# Designing a nanobody against a DUF695 protein

The target is a DUF695 domain-containing protein from Hyphomicrobiales.

Target sequence, possibly a single domain: MRRKGELSRAAIDHGWPFQVALPTEDERGERLRFDRDAERFCRGLHLSLAPRQHHVCRDDKWWTIYCFAEAEHAERFRKAFDGVPFDPRERGKGRSWMKWEASPKHRGP

Starting nanobody, numbered sequentially like the target: EVQLVESGGGLVQAGESLRLSCAASGSLSSGATLGWYRQPPGKQREGVAAIFASGFTSYAESVKGRFAISKANAKNTVYLQMNSLRPEDTAVYYCKVRNRQQFYWGQGTQVTVSS

Computed backbone of the complex, before any changes:
């Protein structure tokens, strides 16, 4: 259940479709600190980071998804943090909503 | 893979300075994040400082203004300059690297600050 004023995952995918996955820190304190550092980096460079991040799981490993409104901003973040591009279509459906599933992609450009 | 070797720890008096070094062997991505953590006696390991590829730095509130993180890219080395040391800075200090979506830790170096 979402809190009042909290954007849905679908709203974030619509408004911030350019997304980057980073491996999630194991310790809660490390995760919170990293999220704060990532937000500060984005704010200092005026990157279009979404107000909330998402988490997905693949092969028993958690990933944090940072979402951007502009492709160039996502790529700048990805390079700065050695991240992996994340396609929202690769997220699981229904009960599997936290899974990072490979999707059939277009071949070529 | 990446191996990390810390150096520069030791025993010092309160108010003195130490400089820690962490040399990384292997290939670091231009996007690698390098940082320092510490584990005080009987306590959980905590973050101290981090430096990103852009040069952006982050510090724990307890060390801001006293500690400075820096790196020498040509040497794959990150440094932690620790000034105005206090007894509560006593800990094992660990170097940590996030490189190509993997986390690597050093073996740690002891820093002991006596009053």
């Amino acid at each position: 259940m979402r809190r009042k004023g909290e954007l849905s995952r679908a709203a974030i995918d619509h408004g911030w479709p350019f997304q980057v996955a980073l491996p999630t820190e194991d310790e809660r304190g490390e995760r919170l600190r990293f999220d704060r550092d990532a937000e500060r980096f984005c704010r200092g460079l005026h990157l279009s980071l979404a107000p909330r991040q998402h988490h997905v799981c693949r092969d028993d490993k958690w990933w944090t998804i940072y979402c951007f409104a502009e492709a160039e901003h996502a790529e700048r973040f990805r390079k700065a943090f050695d991240g992996v591009p994340f396609d929202p279509r690769e997220r699981g459906k229904g009960r599997s909503w936290m899974k990072w599933e490979a999707s059939p992609k277009h071949r070529g450009p | 893979e990446v191996q990390l070797v810390e150096s520069g720890g030791g025993l010092v008096q309160a108010g003195e300075s130490l400089r820690l070094s962490c040399a990384a062997s292997g290939s670091l991505s231009s996007g690698a994040t390098l940082g320092w953590y510490r584990q005080p006696p009987g306590k959980q390991r905590e973050g101290v400082a981090a430096i990103f590829a852009s040069g952006f730095t982050s510090y724990a509130e307890s060390v801001k203004g006293r500690f400075a993180i820096s790196k020498a890219n040509a040497k794959n080395t990150v440094y932690l300059q620790m000034n105005s040391l206090r007894p509560e800075d006593t800990a094992v200090y660990y170097c940590k690297v996030r490189n190509r979506q993997q986390f690597y830790w050093g073996q740690g170096t002891q820093v002991t600050v006596s009053s």

Every structure and binding outcome here is computed, not measured.

## Trial 1

Q: What happens with G31S in the binder's CDR1 and F52Y in CDR2?

A: The pair is predicted to bind better. Y52 keeps phenylalanine's packing against target D37 and F81, adds F34, and hydrogen-bonds to D37. Where glycine only grazed the target, S31 hydrogen-bonds to D82, while binder S29 loses its bond there. Either new hydroxyl could be responsible, and both mutations enter the working design.

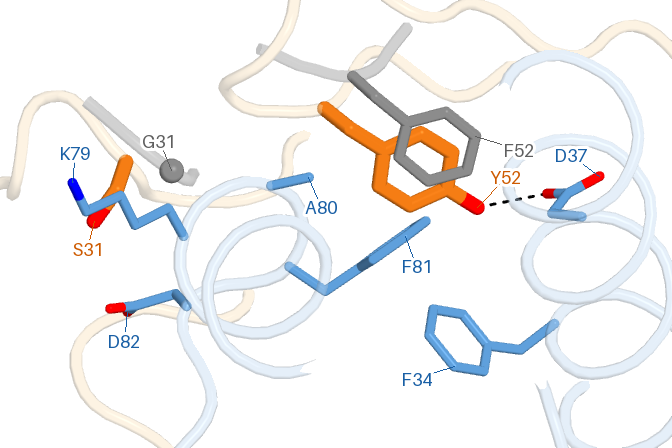
F52Y and G31S near target F34, D37, F81 and D82, with old side chains gray, new ones orange and target residues blue. In every panel, a dashed line is a polar contact in that particular model; the description keeps to bonds found in a majority of the models.

## Trial 2

Q: How does the binder respond to Y52E with R98L in CDR3?

A: It is predicted to bind far more weakly, with no reliable pose. Glutamate would replace a well-packed ring with negative charge beside target D37. Leucine cannot make arginine's hydrogen bond to the target's F81 backbone. Either could explain the result.

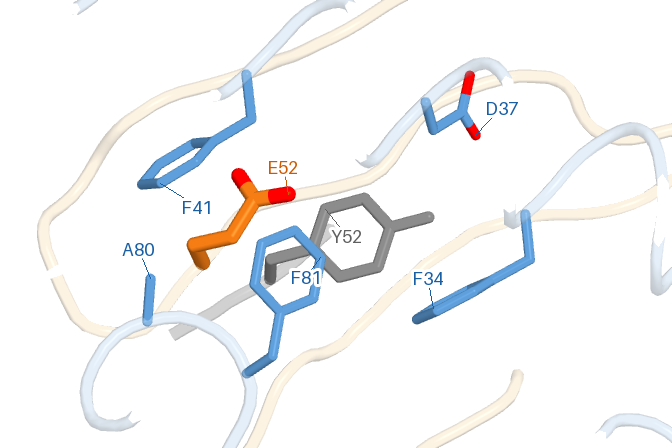
Y52E with target F34, D37, F41, A80 and F81.

## Trial 3

Q: What does F56L do in CDR2?

A: Predicted binding is essentially unchanged. F56 lies against target D37, R40 and F41, whereas leucine reaches only F41, and binder S31 loses its bond to D82. A smaller hydrophobic group apparently suffices, but the working design keeps F56.

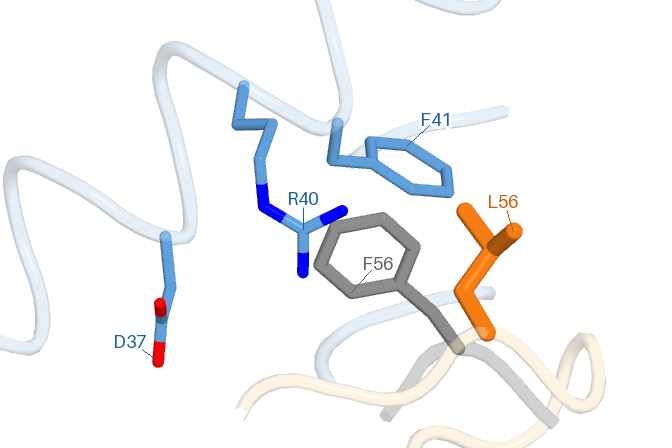
F56L with target D37, R40 and F41.

## Trial 4

Q: And if F56L comes with Y52I?

A: This combination is predicted to bind worse. I52 still touches target F81 but gives up F34 and D37, hydrogen bond included. Binder R98 also trades its bond to the F81 backbone for packing against F34. Since F56L alone was neutral, the missing tyrosine is the likely cause.

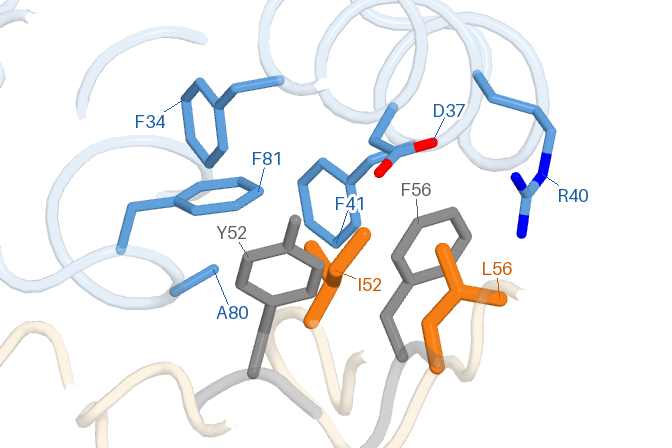
Y52I and F56L with target F34, D37, R40, F41 and F81.

## Trial 5

Q: What follows from K96Y in CDR3?

A: The mutation is predicted to destabilize the complex severely, and no dependable pose emerges. K96 forms salt bridges with target E25 and E30. A bulky, neutral ring cannot replace them, suggesting that this acidic patch needs a positive partner.

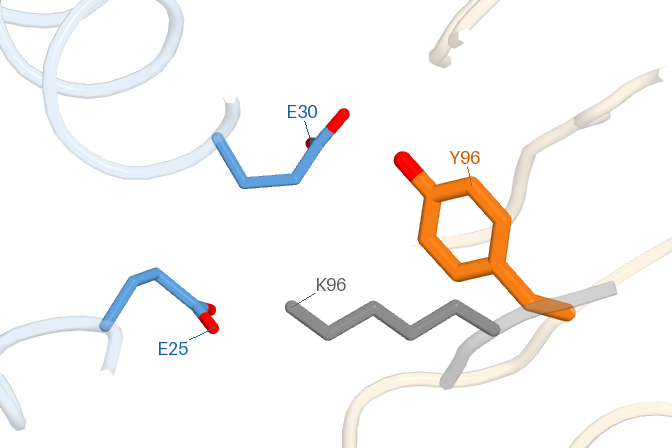
K96Y with target E25 and E30.

## Trial 6

Q: How do Y52V and R98F fare together?

A: They are predicted to bind much worse, leaving the binder's placement uncertain. Valine lacks tyrosine's reach and its hydroxyl for target D37. Phenylalanine might pack against target P23 as R98 does, but cannot donate a hydrogen bond to the F81 backbone. Their effects cannot be separated.

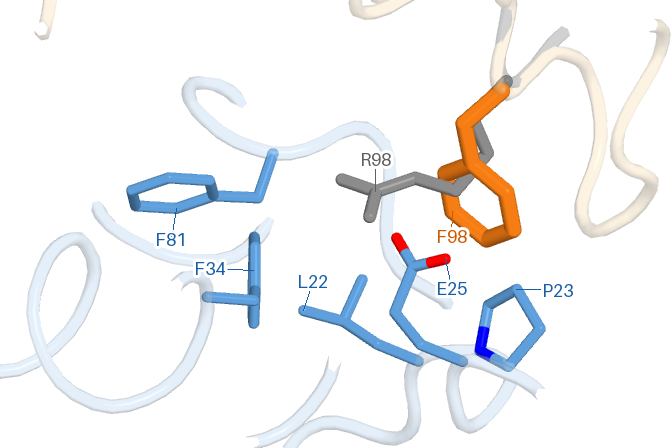
R98F, laid onto the working design's pose, with target P23, E25, F34 and F81.

## Trial 7

Q: What comes of T33I in CDR1?

A: The new binder is predicted to bind more tightly. Threonine makes no lasting contact, while isoleucine packs against target F81 and D82, plausibly filling space beside the aromatic ring.

Its neighbors adjust too. Binder S31 moves its hydrogen bond from target D82 to the K79 backbone. Binder R98 releases the F81 backbone, gaining a salt bridge with E25 and packing against F34. T33I joins the working design.

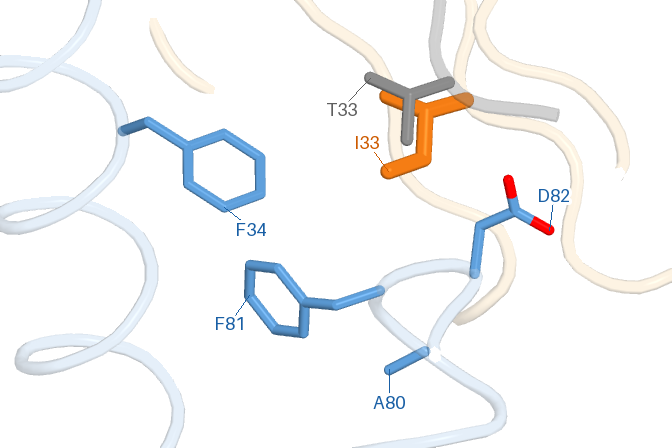
T33I with target F34, A80, F81 and D82.

## Trial 8

Q: What about A53K and F56D, both in CDR2?

A: The pair is predicted to bind far worse, and the pose shifts. K53, like alanine, only brushes target A80. D56 keeps contact with F41 and pairs with R76, but leaves D37 and R40. Binder S31 and Y52 lose their hydrogen bonds to K79 and D37. New salt bridges, including binder R100 to D82, apparently cannot make up for the disturbed fit.

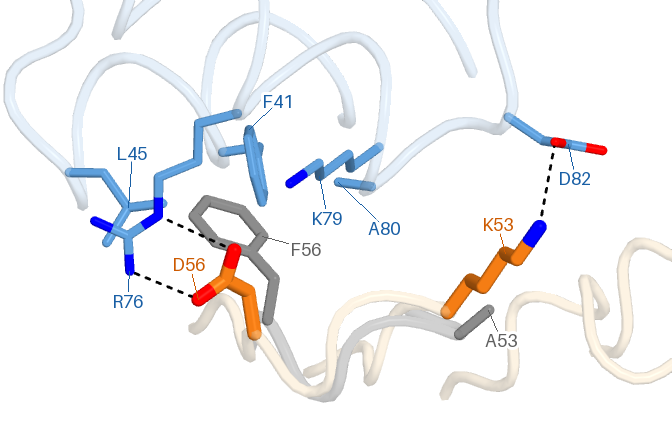
F56D and A53K, with the old binder laid onto the new pose, near target F41, R76, K79 and A80.

## Trial 9

Q: What is the effect of S31A with N99R in CDR3?

A: The binder is predicted to bind much more weakly and has no trustworthy pose. Alanine removes the hydroxyl that bonds to the target's K79 backbone. N99 only skims target D82, and although arginine could in principle pair with that acid, no such benefit is evident. This trial cannot apportion the loss.

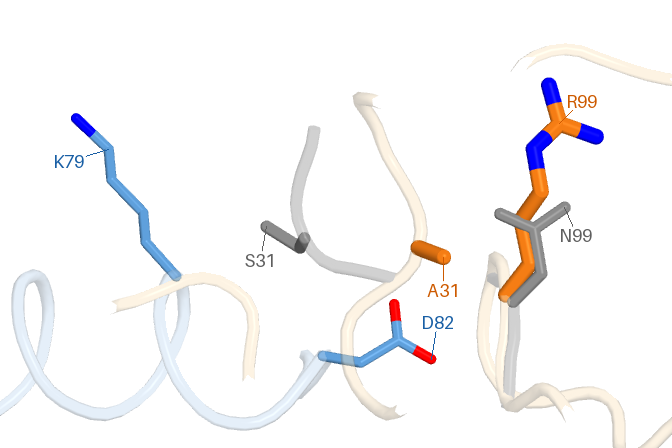
S31A and N99R, laid onto the working design's pose, with target K79 and D82.

## Trial 10

Q: How does A53L do alongside T57I in CDR2?

A: Together they are predicted to destabilize the complex greatly. L53 gains no real packing, merely grazing target K79, A80 and D82. Position 57 loses its backbone hydrogen bond to target R40, and binder K64 approaches that like-charged arginine. Binder S31 and Q101 lose bonds to K79 and D82, so the disturbance seems to spread across the loops.

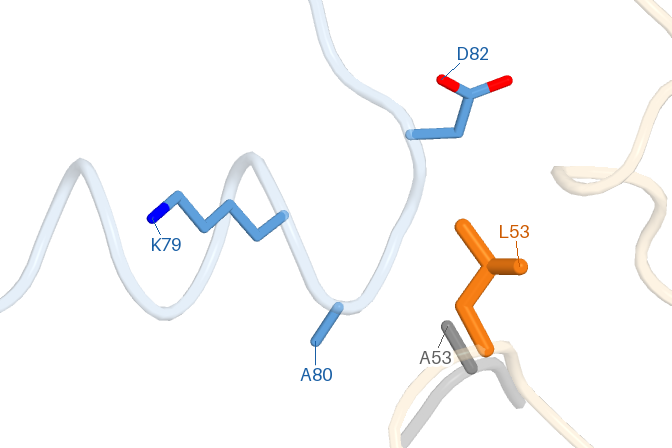
A53L with target K79, A80 and D82.

## Trial 11

Q: What happens with N99H alone?

A: This variant is predicted to bind far more weakly. Both side chains scarcely meet target D82, so direct contacts do not explain it. However, binder Q101 loses backbone and side-chain hydrogen bonds to D82, and S31 switches from K79 to D82. N99 may help shape CDR3.

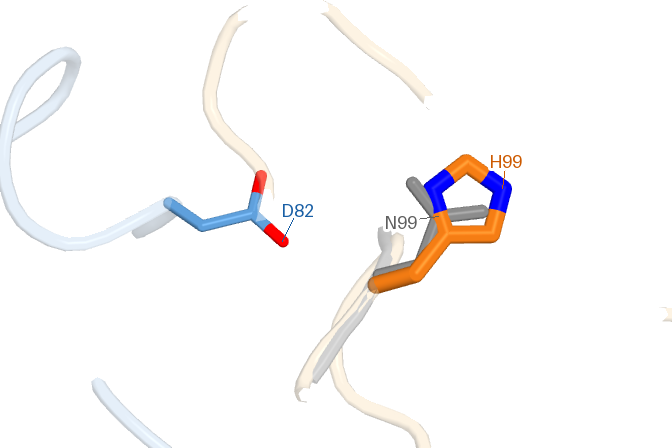
N99H with target D82.

## Trial 12

Q: What does S31P do to the complex?

A: Proline is predicted to destabilize it. Serine's hydrogen bond to target K79 and packing against K79 and D82 disappear, as might be expected from a rigid residue with no donor. Binder R98 also loses its E25 salt bridge. Gains elsewhere, including binder Y52 to target R33 and K96 to E30, may soften the loss.

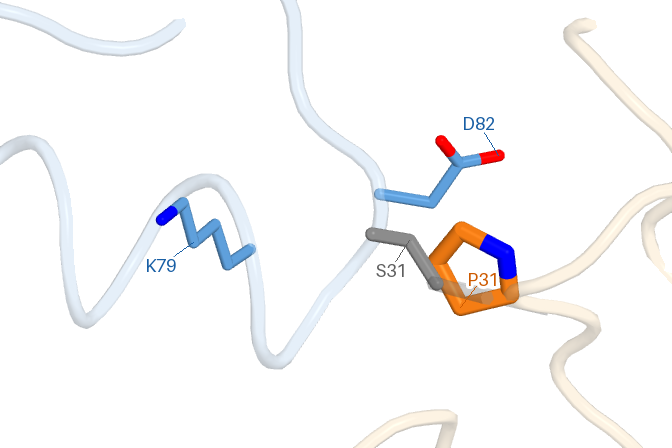
S31P with target K79 and D82.

## Trial 13

Q: How do R98S and R100Y play out in CDR3?

A: The design is predicted to bind much worse, with no convincing pose. Serine can neither form R98's salt bridge with target E25 nor match its packing against F34 and D82. R100 bonds to D82 through its backbone, which tyrosine could preserve. Losing both positive charges near these acids may matter, but neither mutation is isolated.

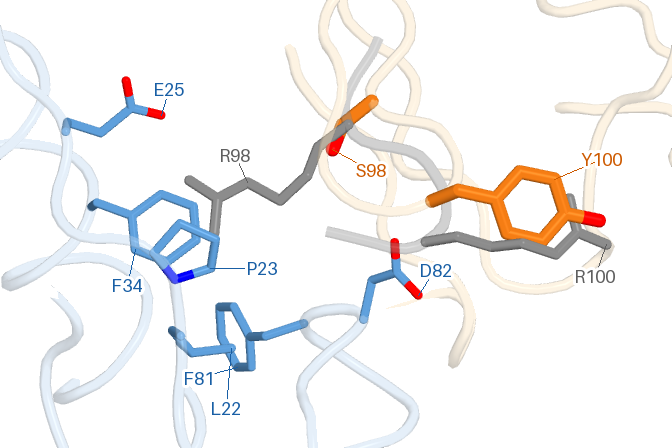
R98S and R100Y with target E25, F34, F81 and D82.

## Trial 14

Q: What about S31A by itself?

A: It is predicted to bind far worse. Alanine still rests against target D82 but loses K79. Binder I33 and Q101 also lose packing and hydrogen bonds, respectively, with D82. The serine hydroxyl therefore seems to support a wider network, and its removal could be enough to explain trial 9.

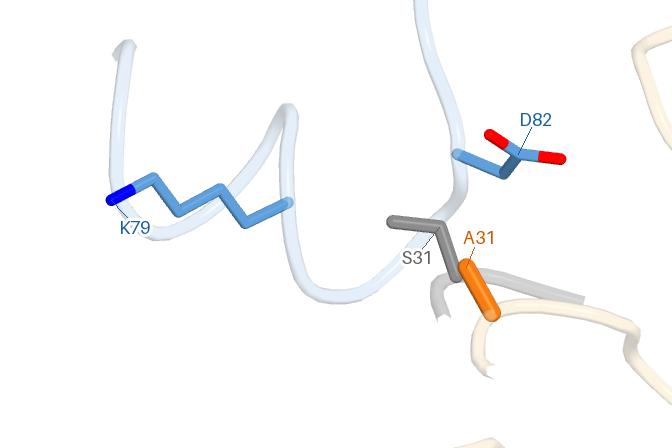
S31A with target K79 and D82.

## Trial 15

Q: What results from A53G with F103S in CDR3?

A: These mutations are predicted to stabilize the complex. Where alanine only brushed the target, G53 makes a backbone-to-backbone hydrogen bond with A80, and binder S54 now packs against F41 and A80. S103 gives up phenylalanine's contact with target P23. Glycine plausibly lets CDR2 settle closer, though neither mutation is tested alone. Both enter the working design.

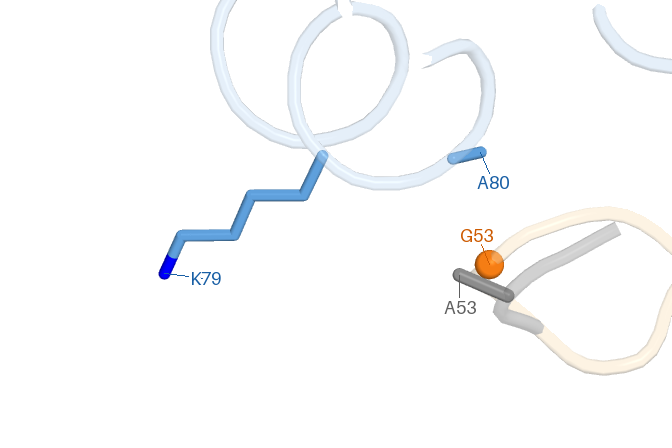
A53G with target K79 and A80.

## Trial 16

Q: How does S31V compare?

A: Valine is predicted to bind much more weakly. Like alanine, it touches target D82 but cannot bond to K79 through its side chain. Binder Q101 loses its backbone bond to D82, and S54 leaves F41. Extra hydrophobic bulk appears to be no substitute for the hydroxyl, so S31 stays.

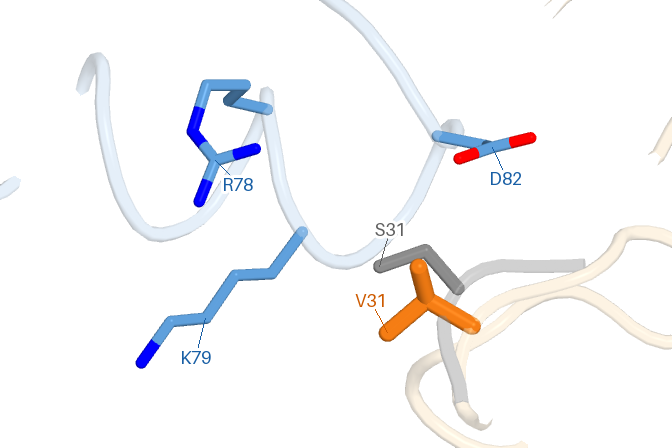
S31V with target R78, K79 and D82.

## The resulting design

The best design overall comes from trial 15 and carries G31S, T33I, F52Y, A53G and F103S. It is predicted to bind far better than the starting nanobody, with a confidently modelled interface.

Final sequence: EVQLVESGGGLVQAGESLRLSCAASGSLSSSAILGWYRQPPGKQREGVAAIYGSGFTSYAESVKGRFAISKANAKNTVYLQMNSLRPEDTAVYYCKVRNRQQSYWGQGTQVTVSS

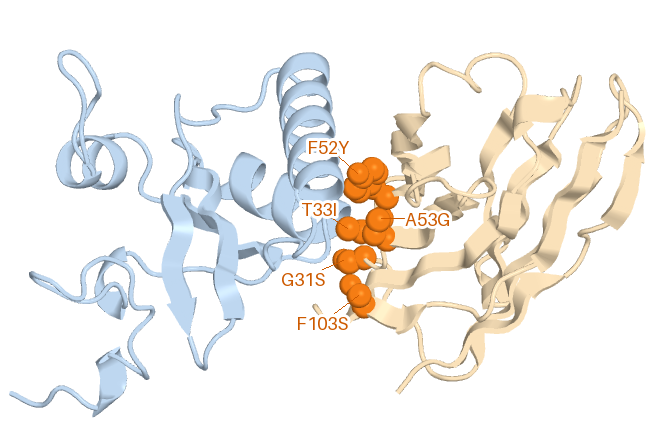
The whole final complex, with the target pale blue, the binder pale orange and side chains that differ from the start as orange spheres.

## What this target wants

The predictions favor hydrophobic packing against target F34, F41 and F81. Binder I33 and Y52 cover F34 and F81, while position 56 meets F41 with either phenylalanine or leucine. Tyrosine suits position 52 because it also hydrogen-bonds to target D37, as binder S58 does.

Along target K79 to D82, the predictions favor close polar contacts: serine at binder position 31 and, more tentatively, glycine at 53. Binder R100's backbone and Q101 hold D82, possibly supported by N99, and Q101 also packs against target P23, W63 and V84. Target E25 favors the positive charges of binder K96 and R98, while framework Y37 bonds to target E30 and R33. The binder's ring at 103 appears dispensable.

On these predictions, avoid alanine, valine or proline at binder position 31, tyrosine at 96 and histidine at 99. Losing Y52 or R98, enlarging residue 53 and placing aspartate at 56 also look unfavorable, although that evidence comes only from paired mutations.